Designing a minibinder against a YCII-related domain

The target was a YCII-related domain-containing protein, possibly just one domain of it.

Target sequence: MNAMRIVQATADSEAGRMPSQQELSEMGAFNEQLVAAGIMLAGEGLHATQRGRRIHFGGTAPTVEAGPFGPASEQIAGCWLWDVRSLDEAVEWASRAPLR

Starting binder, 64 residues: SKTIAFIYDAEDENGDRVLYTLEVSEDEFDEAEDYLDEMVENGEISESTAEQIKRILRFFLANN

Predicted starting complex, target first:
Amino acid sequence: MNAMRIVQATADSEAGRMPSQQELSEMGAFNEQLVAAGIMLAGEGLHATQRGRRIHFGGTAPTVEAGPFGPASEQIAGCWLWDVRSLDEAVEWASRAPLR
Amino acid sequence: SKTIAFIYDAEDENGDRVLYTLEVSEDEFDEAEDYLDEMVENGEISESTAEQIKRILRFFLANN
């Protein structure tokens, strides 16, 4: 079955705080374990919404709103698609994910 | 039949990590949207997040 892990943004991630080298290494090692297990199908960490755009439809032409968007608790910092045997397996793996 | 799970990996008010989970089969789609609405009413997720998840669910159904 497919499991989609949606990661909530934080004040730090929306402020553009770069992860430490150790945090990046731990995230990479975790993702490599998922790839080796055949679980990782797709996924990406997202930039802060300051680099984002919202396109509004409904007028005579679309308009573009530049970020940042708030609050951080309503934003997504990452999205990952996994192939797992069950929800329990997905939860077990997600509980081991570093930094969340 | 196809099943998809969602794991919303978030923080509560205290900064503690919380995993909100939802498993949806093709024939339970309306119940899944009702569950997401209940999560919003309980303060577990924001209305914006629930709407984003609902749009993903609708896309999954349309392409399945």

The site centered on the target's first strand, Met1 to Gln8. It was flanked by a helical surface including Leu87, Ala90 and Ala94, and by loops around Glu74 and Arg100. The binder's first strand paired with the target's through backbone hydrogen bonds, its second strand faced the helical surface, and its second helix approached the Glu74 loop.

All structures and binding effects here were computed by a model, and none was measured. Each candidate was made from, and compared with, the best design so far, called the reference.

1. The change E11W replaced a glutamate in the binder's first strand whose backbone hydrogen-bonded to target Gln8. The candidate came out behind in the prediction. The model could not place it reliably, so there were no new contacts to interpret. A bulky indole may have been hard to accommodate at this polar end of the site.

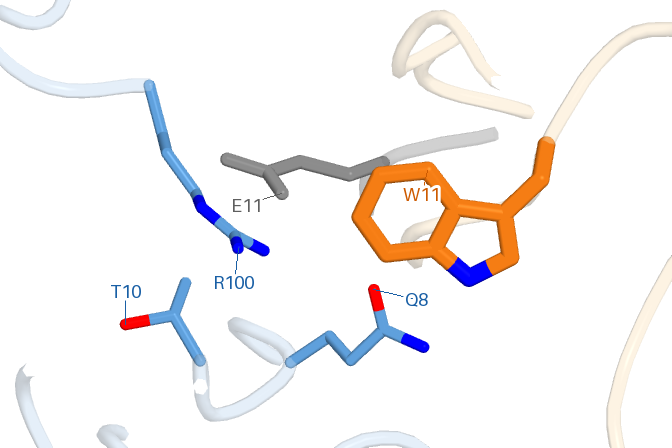
E11W, laid onto the reference's pose near target Gln8, Thr10 and Arg100, with the old side chain gray, the new one orange and target residues blue. The close-ups each come from a single predicted structure, whose polar contacts are dashed; the discussion ignores those that don't recur across predictions.

2. A5F, Y8T and D9F all altered the first strand. Binder Ala5 had paired with the backbone of target Asn2 and Met4. Binder Tyr8 had lain against target Ile6 and Gln8, hydrogen-bonding to Gln8 and the Ser73 backbone, while binder Asp9 had continued the pairing and formed a salt bridge with target Arg5. By the model, this candidate was far less likely to bind. Its position was uncertain, and although phenylalanine cannot form that salt bridge, no single change could be blamed.

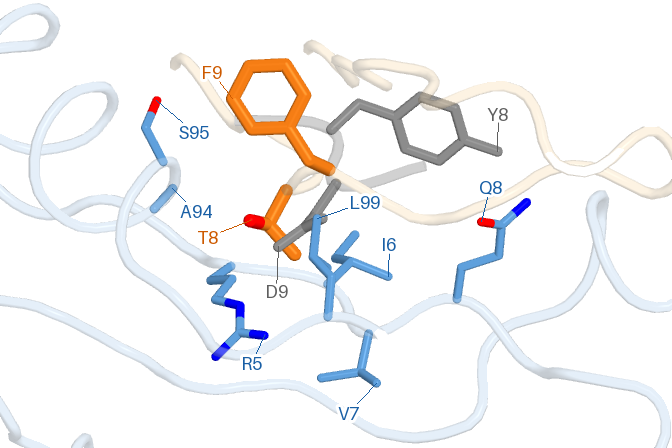
D9F and Y8T, with target Arg5, Ile6, Val7 and Gln8.

3. F6H, D9F and R17A came together. Binder Phe6 had rested on target Met4 and Ile6, and binder Asp9 had bridged to target Arg5. Binder Arg17, also near Arg5, had hydrogen-bonded to the backbone of target Ala94 and Ala97. The combination was computed to be strongly unfavorable. No dependable binding mode emerged, perhaps because nonpolar and polar contacts were disturbed at once.

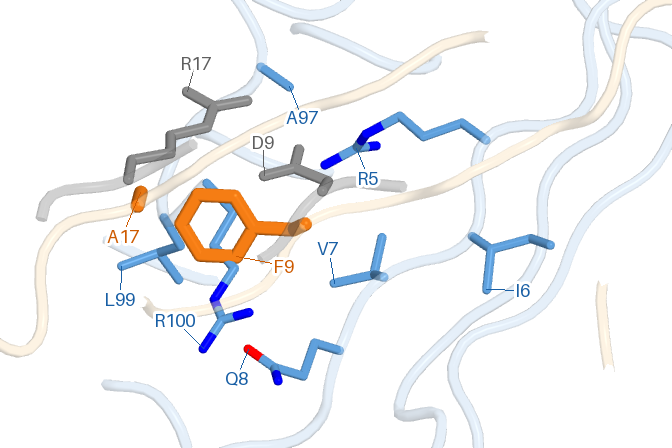
D9F and R17A, laid onto the reference's pose near target Arg5, Gln8, Ala97 and Leu99.

4. D9T changed only the binder aspartate that lay along target Arg5 and Val7 and formed the salt bridge. It underperformed in silico, and its placement was unresolved. Threonine generally suits strands but has no charge, which suggests that the carboxylate facing target Arg5 mattered.

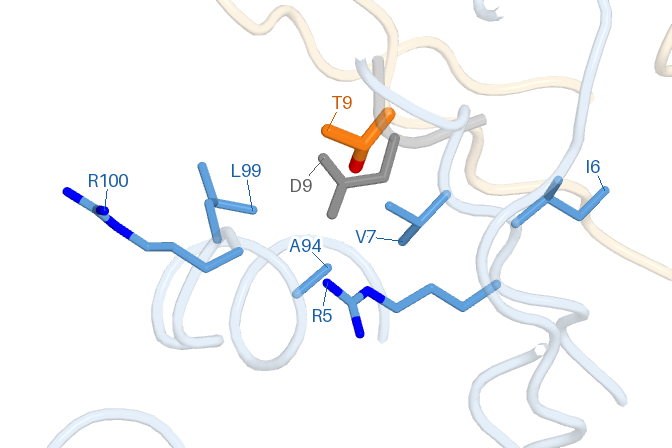
D9T, with target Arg5, Ile6 and Val7.

5. A10V enlarged a binder alanine that sat against target Gln8. The model judged the candidate less likely to bind and found no trustworthy arrangement for it. Valine's branched side chain may have crowded a spot where a methyl group fitted.

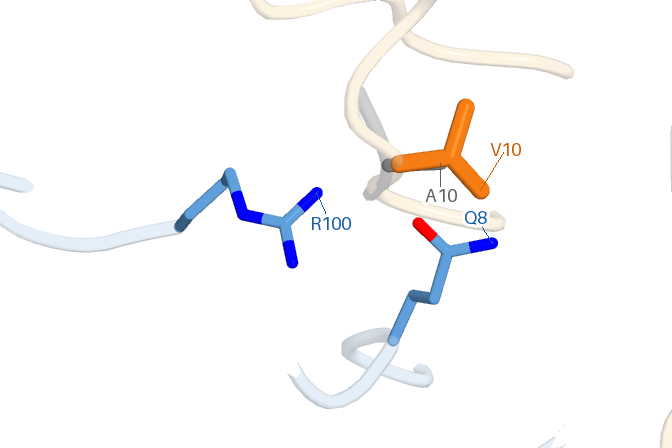
A10V, with target Gln8 and Arg100.

6. I56L exchanged isomers in the binder's second helix, where Ile56 had touched target Met4. The candidate came out ahead in the prediction and became the reference. Leu56 now met target Ile6, while binder Ile4, Ala5 and Thr21 gained contact with target Met4, Leu87 and Val91, respectively. Binder Tyr8 lost its hydrogen bonds, and binder Phe6 left target Met4. Leucine branches farther from the backbone and favors helices, so it may have settled more easily against this nonpolar patch.

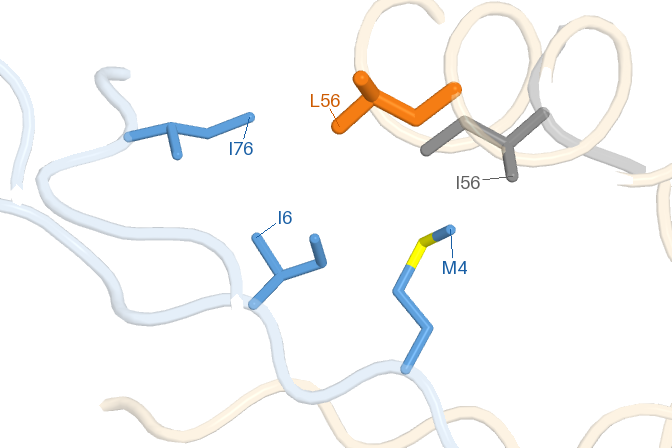
I56L, with target Met4, Ile6 and Ile76.

7. T3L, A5H and R17Y were combined. Binder Thr3 had only grazed target Met1 and Asn2, and binder Ala5 had joined the strand pairing while touching target Ala3 and Leu87. Binder Arg17 had bonded to the backbone of target Ala94 and Ala97 and touched Arg100. The candidate fell far behind in the prediction, with no settled position. Crowding at position 5 or loss of the arginine's hydrogen bonds could have contributed.

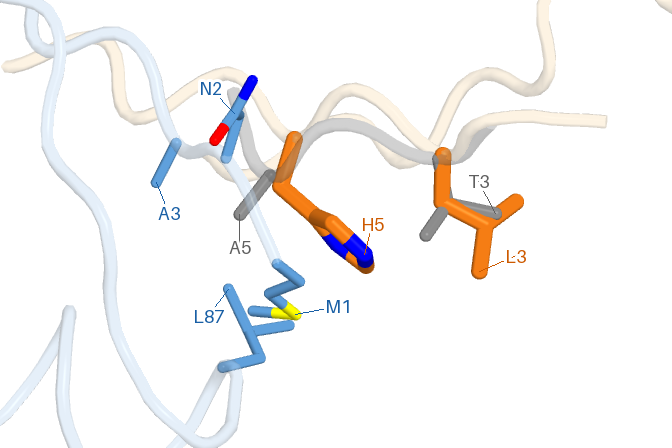
A5H and T3L, with target Met1, Asn2, Ala3 and Leu87.

8. Y8W substituted a larger ring for the binder tyrosine lying across target Ile6 and Gln8. This was computed to be highly unfavorable. The model could not say where the binder would sit. Tryptophan's fused rings may not have fitted the space beside the paired strands.

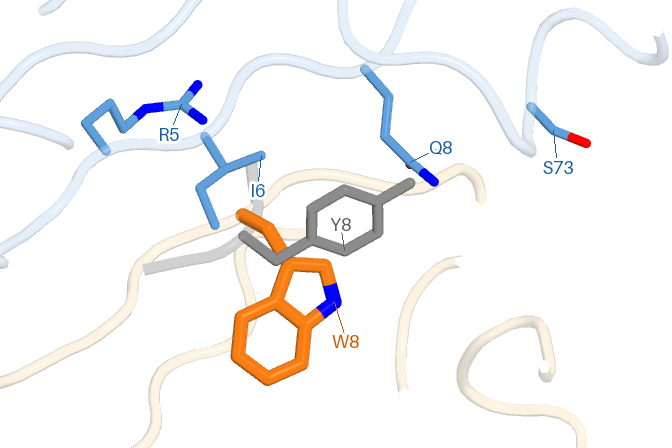
Y8W, with target Arg5, Ile6, Gln8 and Ser73.

9. T49I altered a threonine in the binder's second helix that had only brushed target Ser73 and Glu74. It outperformed the reference in silico and was carried forward. Ile49 lay against target Glu74, Gln75 and Ile76, so the larger nonpolar side chain probably filled space along this loop. Binder Tyr8 regained its hydrogen bond to target Gln8, and binder Leu56 shifted from target Ile6 to Met4. Binder Gln52 traded a hydrogen bond to the target's Glu74 backbone for contact with Ile76.

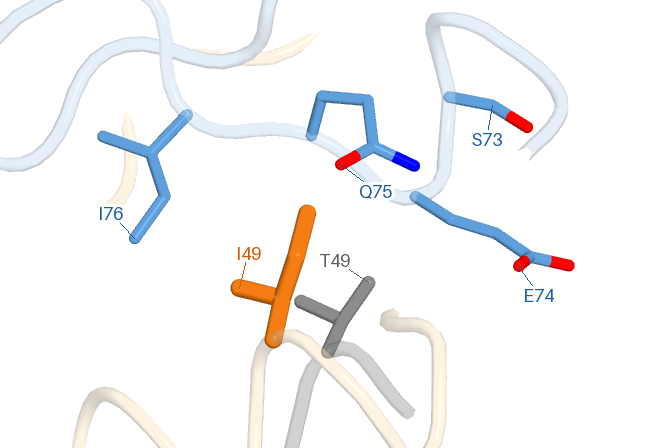
T49I, with target Ser73, Glu74, Gln75 and Ile76.

10. A10G removed the binder methyl group that touched target Gln8. The candidate was much less likely to bind, by the model. Gly10 hardly reached Gln8, and neighboring binder Glu11 lost the salt bridge it had by then formed with target Arg100, although new contacts appeared elsewhere. Glycine probably loosened the strand as well as shrinking the contact. Taken with A10V, this suggested a narrow size preference.

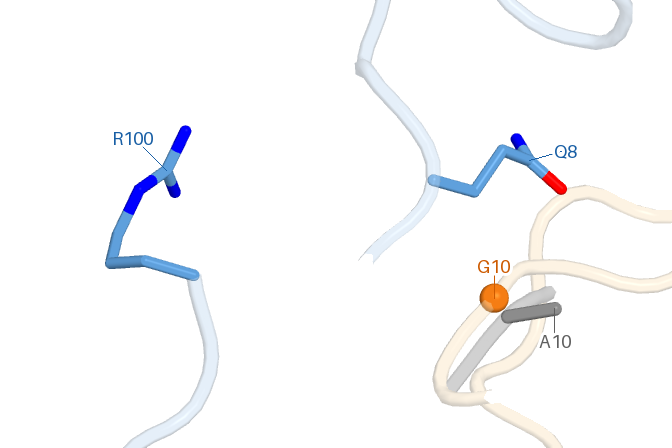
A10G, with target Gln8 and Arg100.

11. L19R, L57I and F60N replaced binder residues that had touched target Ala94, Met4 and Leu81, respectively. The candidate underperformed badly in silico and could not be positioned with confidence. Putting charged and polar groups against nonpolar surfaces was a plausible cause, but the changes were not tested separately.

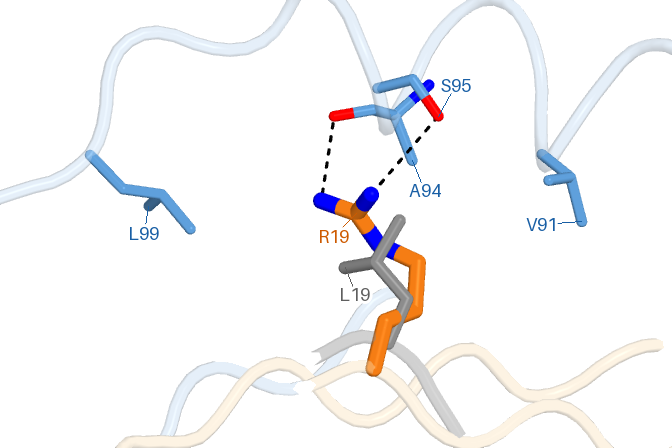
L19R, with target Val91, Ala94, Ser95 and Leu99.

12. Q52R introduced a positive charge where binder Gln52 had leaned on target Ile76. The prediction was about level, and the reference stayed. Arg52 hydrogen-bonded to the backbone of target Glu74 but also approached target Arg54. The new bond and the like-charge repulsion may have offset each other.

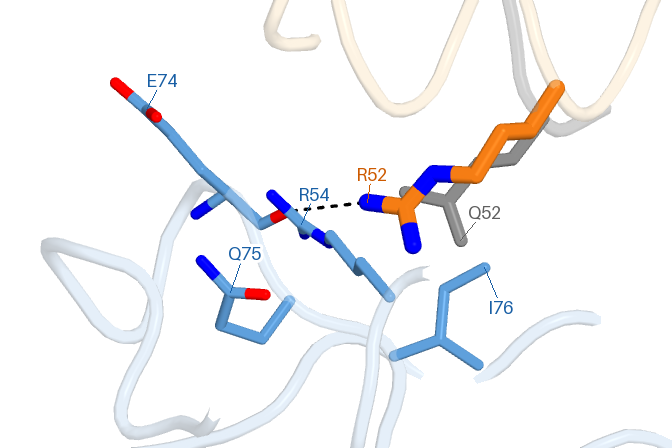
Q52R, with target Arg54, Glu74, Gln75 and Ile76.

13. L22I changed a leucine in the binder's second strand that had made only marginal contact with target Leu87. The candidate came out behind in the prediction. Ile22 had no consistent target contact, so any effect was probably indirect, perhaps through the binder's own packing. Among other shifts, binder Ile4, Ala5 and Ile7 lost contact with target Met4, Leu87 and Arg5, respectively.

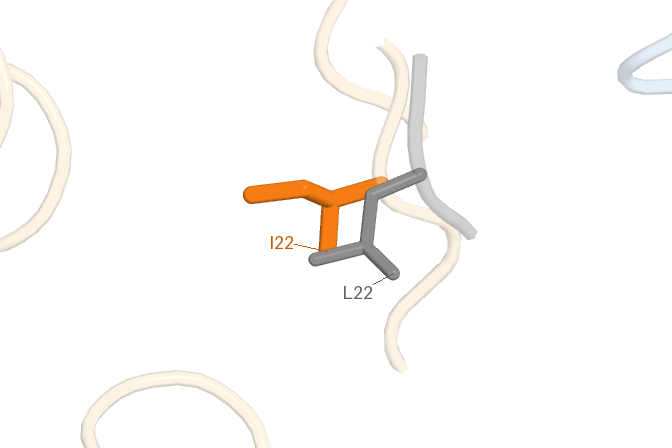
L22I, with no target residue close enough to be drawn.

14. I4A shortened the binder side chain that had rested against target Asn2 and Met4. The change was computed to be unfavorable. Ala4 only skimmed target Met1 and Asn2, and although binder Phe6 picked up Met4, binder Ala5 and Thr21 lost contact with the target's helical surface. Alanine was probably too small to support this end of the interface.

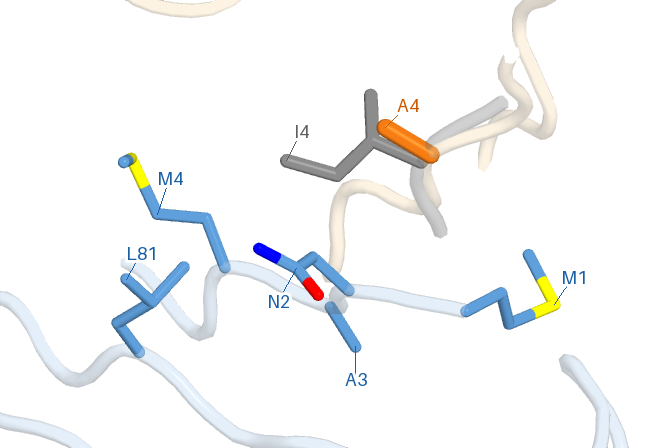
I4A, with target Met1, Asn2, Met4 and Leu81.

15. I7M replaced a binder residue that had paired with the backbone of target Met4 and Ile6 and touched Arg5, Ala90 and Ala94. By the model, the candidate was about as likely to bind, and the change was not kept. Met7 preserved the pairing and reached target Trp82 in place of Ala94. Either nonpolar side chain apparently served here.

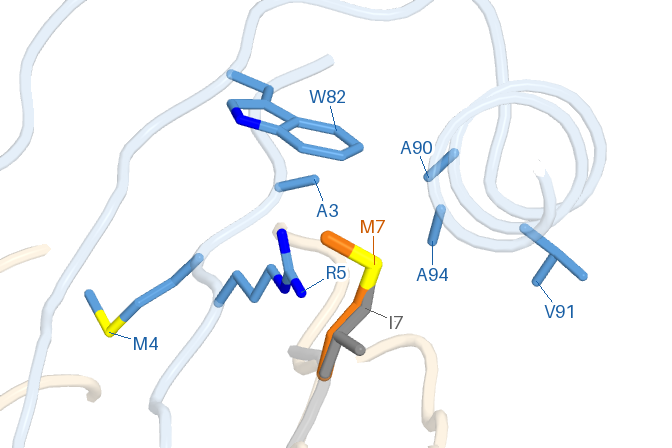
I7M, with target Arg5, Trp82, Ala90 and Ala94.

16. F60Y added a hydroxyl to a ring in the binder's second helix that had touched target Leu81. The candidate was more likely to bind, by the model, and became the reference. Tyr60 kept Leu81 while also contacting and hydrogen-bonding to target Asn2, so it probably suited this boundary between nonpolar and polar surface. Elsewhere, binder Leu19 reached target Ser95, and binder Glu11 lost its salt bridge with target Arg100.

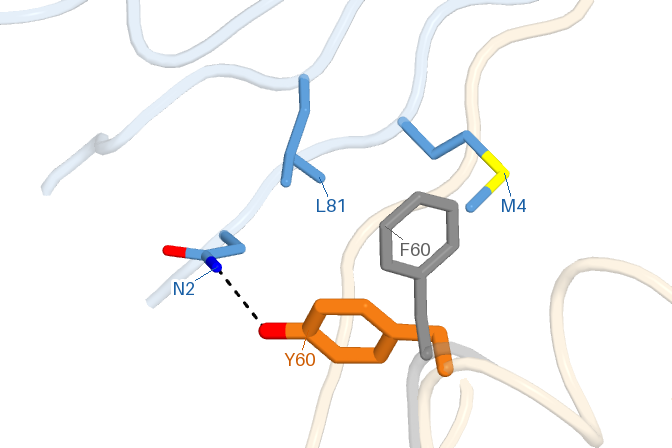
F60Y, with target Asn2, Met4 and Leu81.

17. R17Y, E23D and I49V were made together. Binder Arg17 had bonded to the backbone of target Ala94 and Ala97 and touched Leu99. Binder Glu23 had met target Met1, and binder Ile49 had spanned target Glu74 to Ile76. The candidate came out far behind in the prediction. Tyr17 bonded to the target's Arg100 backbone instead, Asp23 scarcely reached Met1, and Val49 retained only Glu74. Each position gave up contacts, so the cost could not be assigned to one.

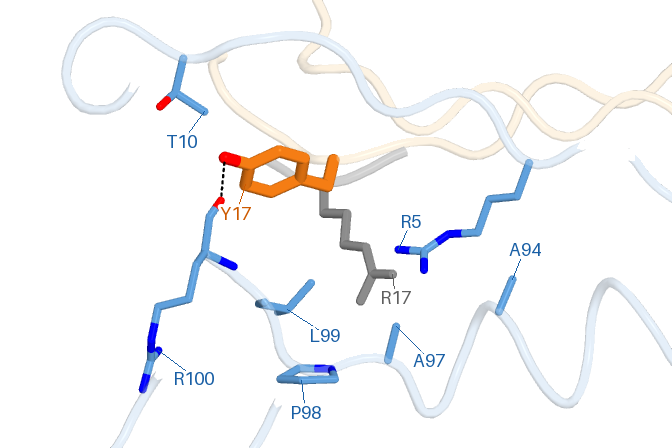
R17Y, with target Arg5, Ala94, Ala97, Leu99 and Arg100.

18. F6Y, E11H and S46K formed the next candidate. Binder Phe6 had touched target Ile6, binder Glu11 had made a backbone hydrogen bond to target Gln8 and touched Arg100, and binder Ser46 had rested on target Glu74. The set was computed to be favorable and was carried forward whole. His11, smaller than the tryptophan tried earlier, kept the Gln8 bond and hydrogen-bonded to Arg100. Lys46 lay against Glu74 without a salt bridge, and Tyr6 made little target contact. Binder Leu56 also regained target Ile6. The histidine's new bond may have helped, but no change was isolated.

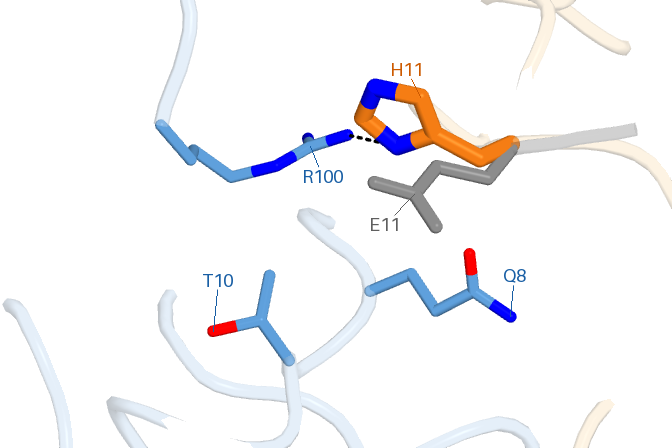
E11H, with target Gln8, Thr10 and Arg100.

19. Y6I replaced the binder tyrosine that had only grazed target Met4 and Ile6. The candidate performed about equally in silico, so tyrosine stayed. The new isoleucine touched target Met4, and binder Ile7 reached target Val91. These added contacts brought no clear predicted gain, suggesting that position 6 had some latitude.

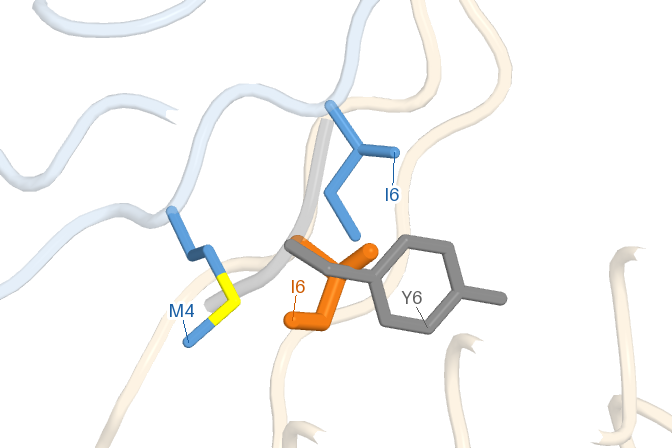
Y6I, with target Met4 and Ile6.

The best design overall was candidate 18, carrying F6Y, E11H, S46K, T49I, I56L and F60Y. It came out far ahead of the start in the prediction, and its interface was modelled with confidence.

Final sequence: SKTIAYIYDAHDENGDRVLYTLEVSEDEFDEAEDYLDEMVENGEIKESIAEQIKRLLRFYLANN

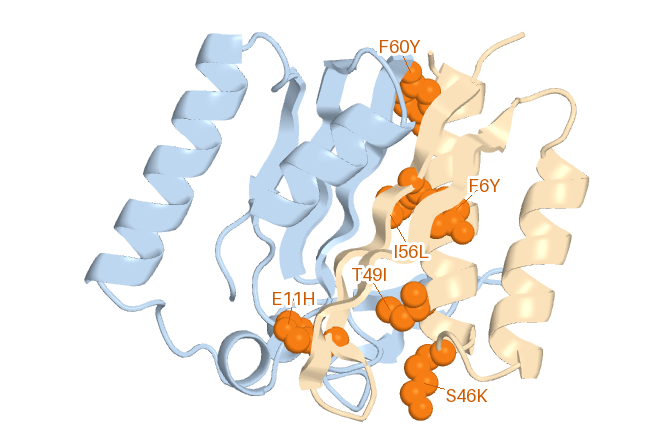
The final complex, with the target pale blue, the binder pale orange and the side chains that differ from the start as orange spheres.

Against this target, the predictions favored a strand paired with the target's first strand, using the backbone of binder positions 5, 7, 9 and 11. Along it, they favored a sizable nonpolar residue at 4 against target Met4, isoleucine or methionine at 7, tyrosine at 8, aspartate at 9 facing target Arg5, and alanine at 10. Histidine at 11 and lysine at 46 were favored only as part of a set, and position 6 accepted tyrosine or isoleucine.

In the binder's second helix, the predictions favored isoleucine at 49 beside the target's Glu74 loop, leucine at 56 over target Met4 and Ile6, and tyrosine at 60, where one side chain met both target Leu81 and Asn2.

They disfavored tryptophan at binder positions 8 and 11, an uncharged residue at 9, valine or glycine at 10, alanine at 4 and isoleucine at 22. Binder Ala5, Arg17 and Leu19 also looked worth keeping, though they were only ever replaced alongside other changes.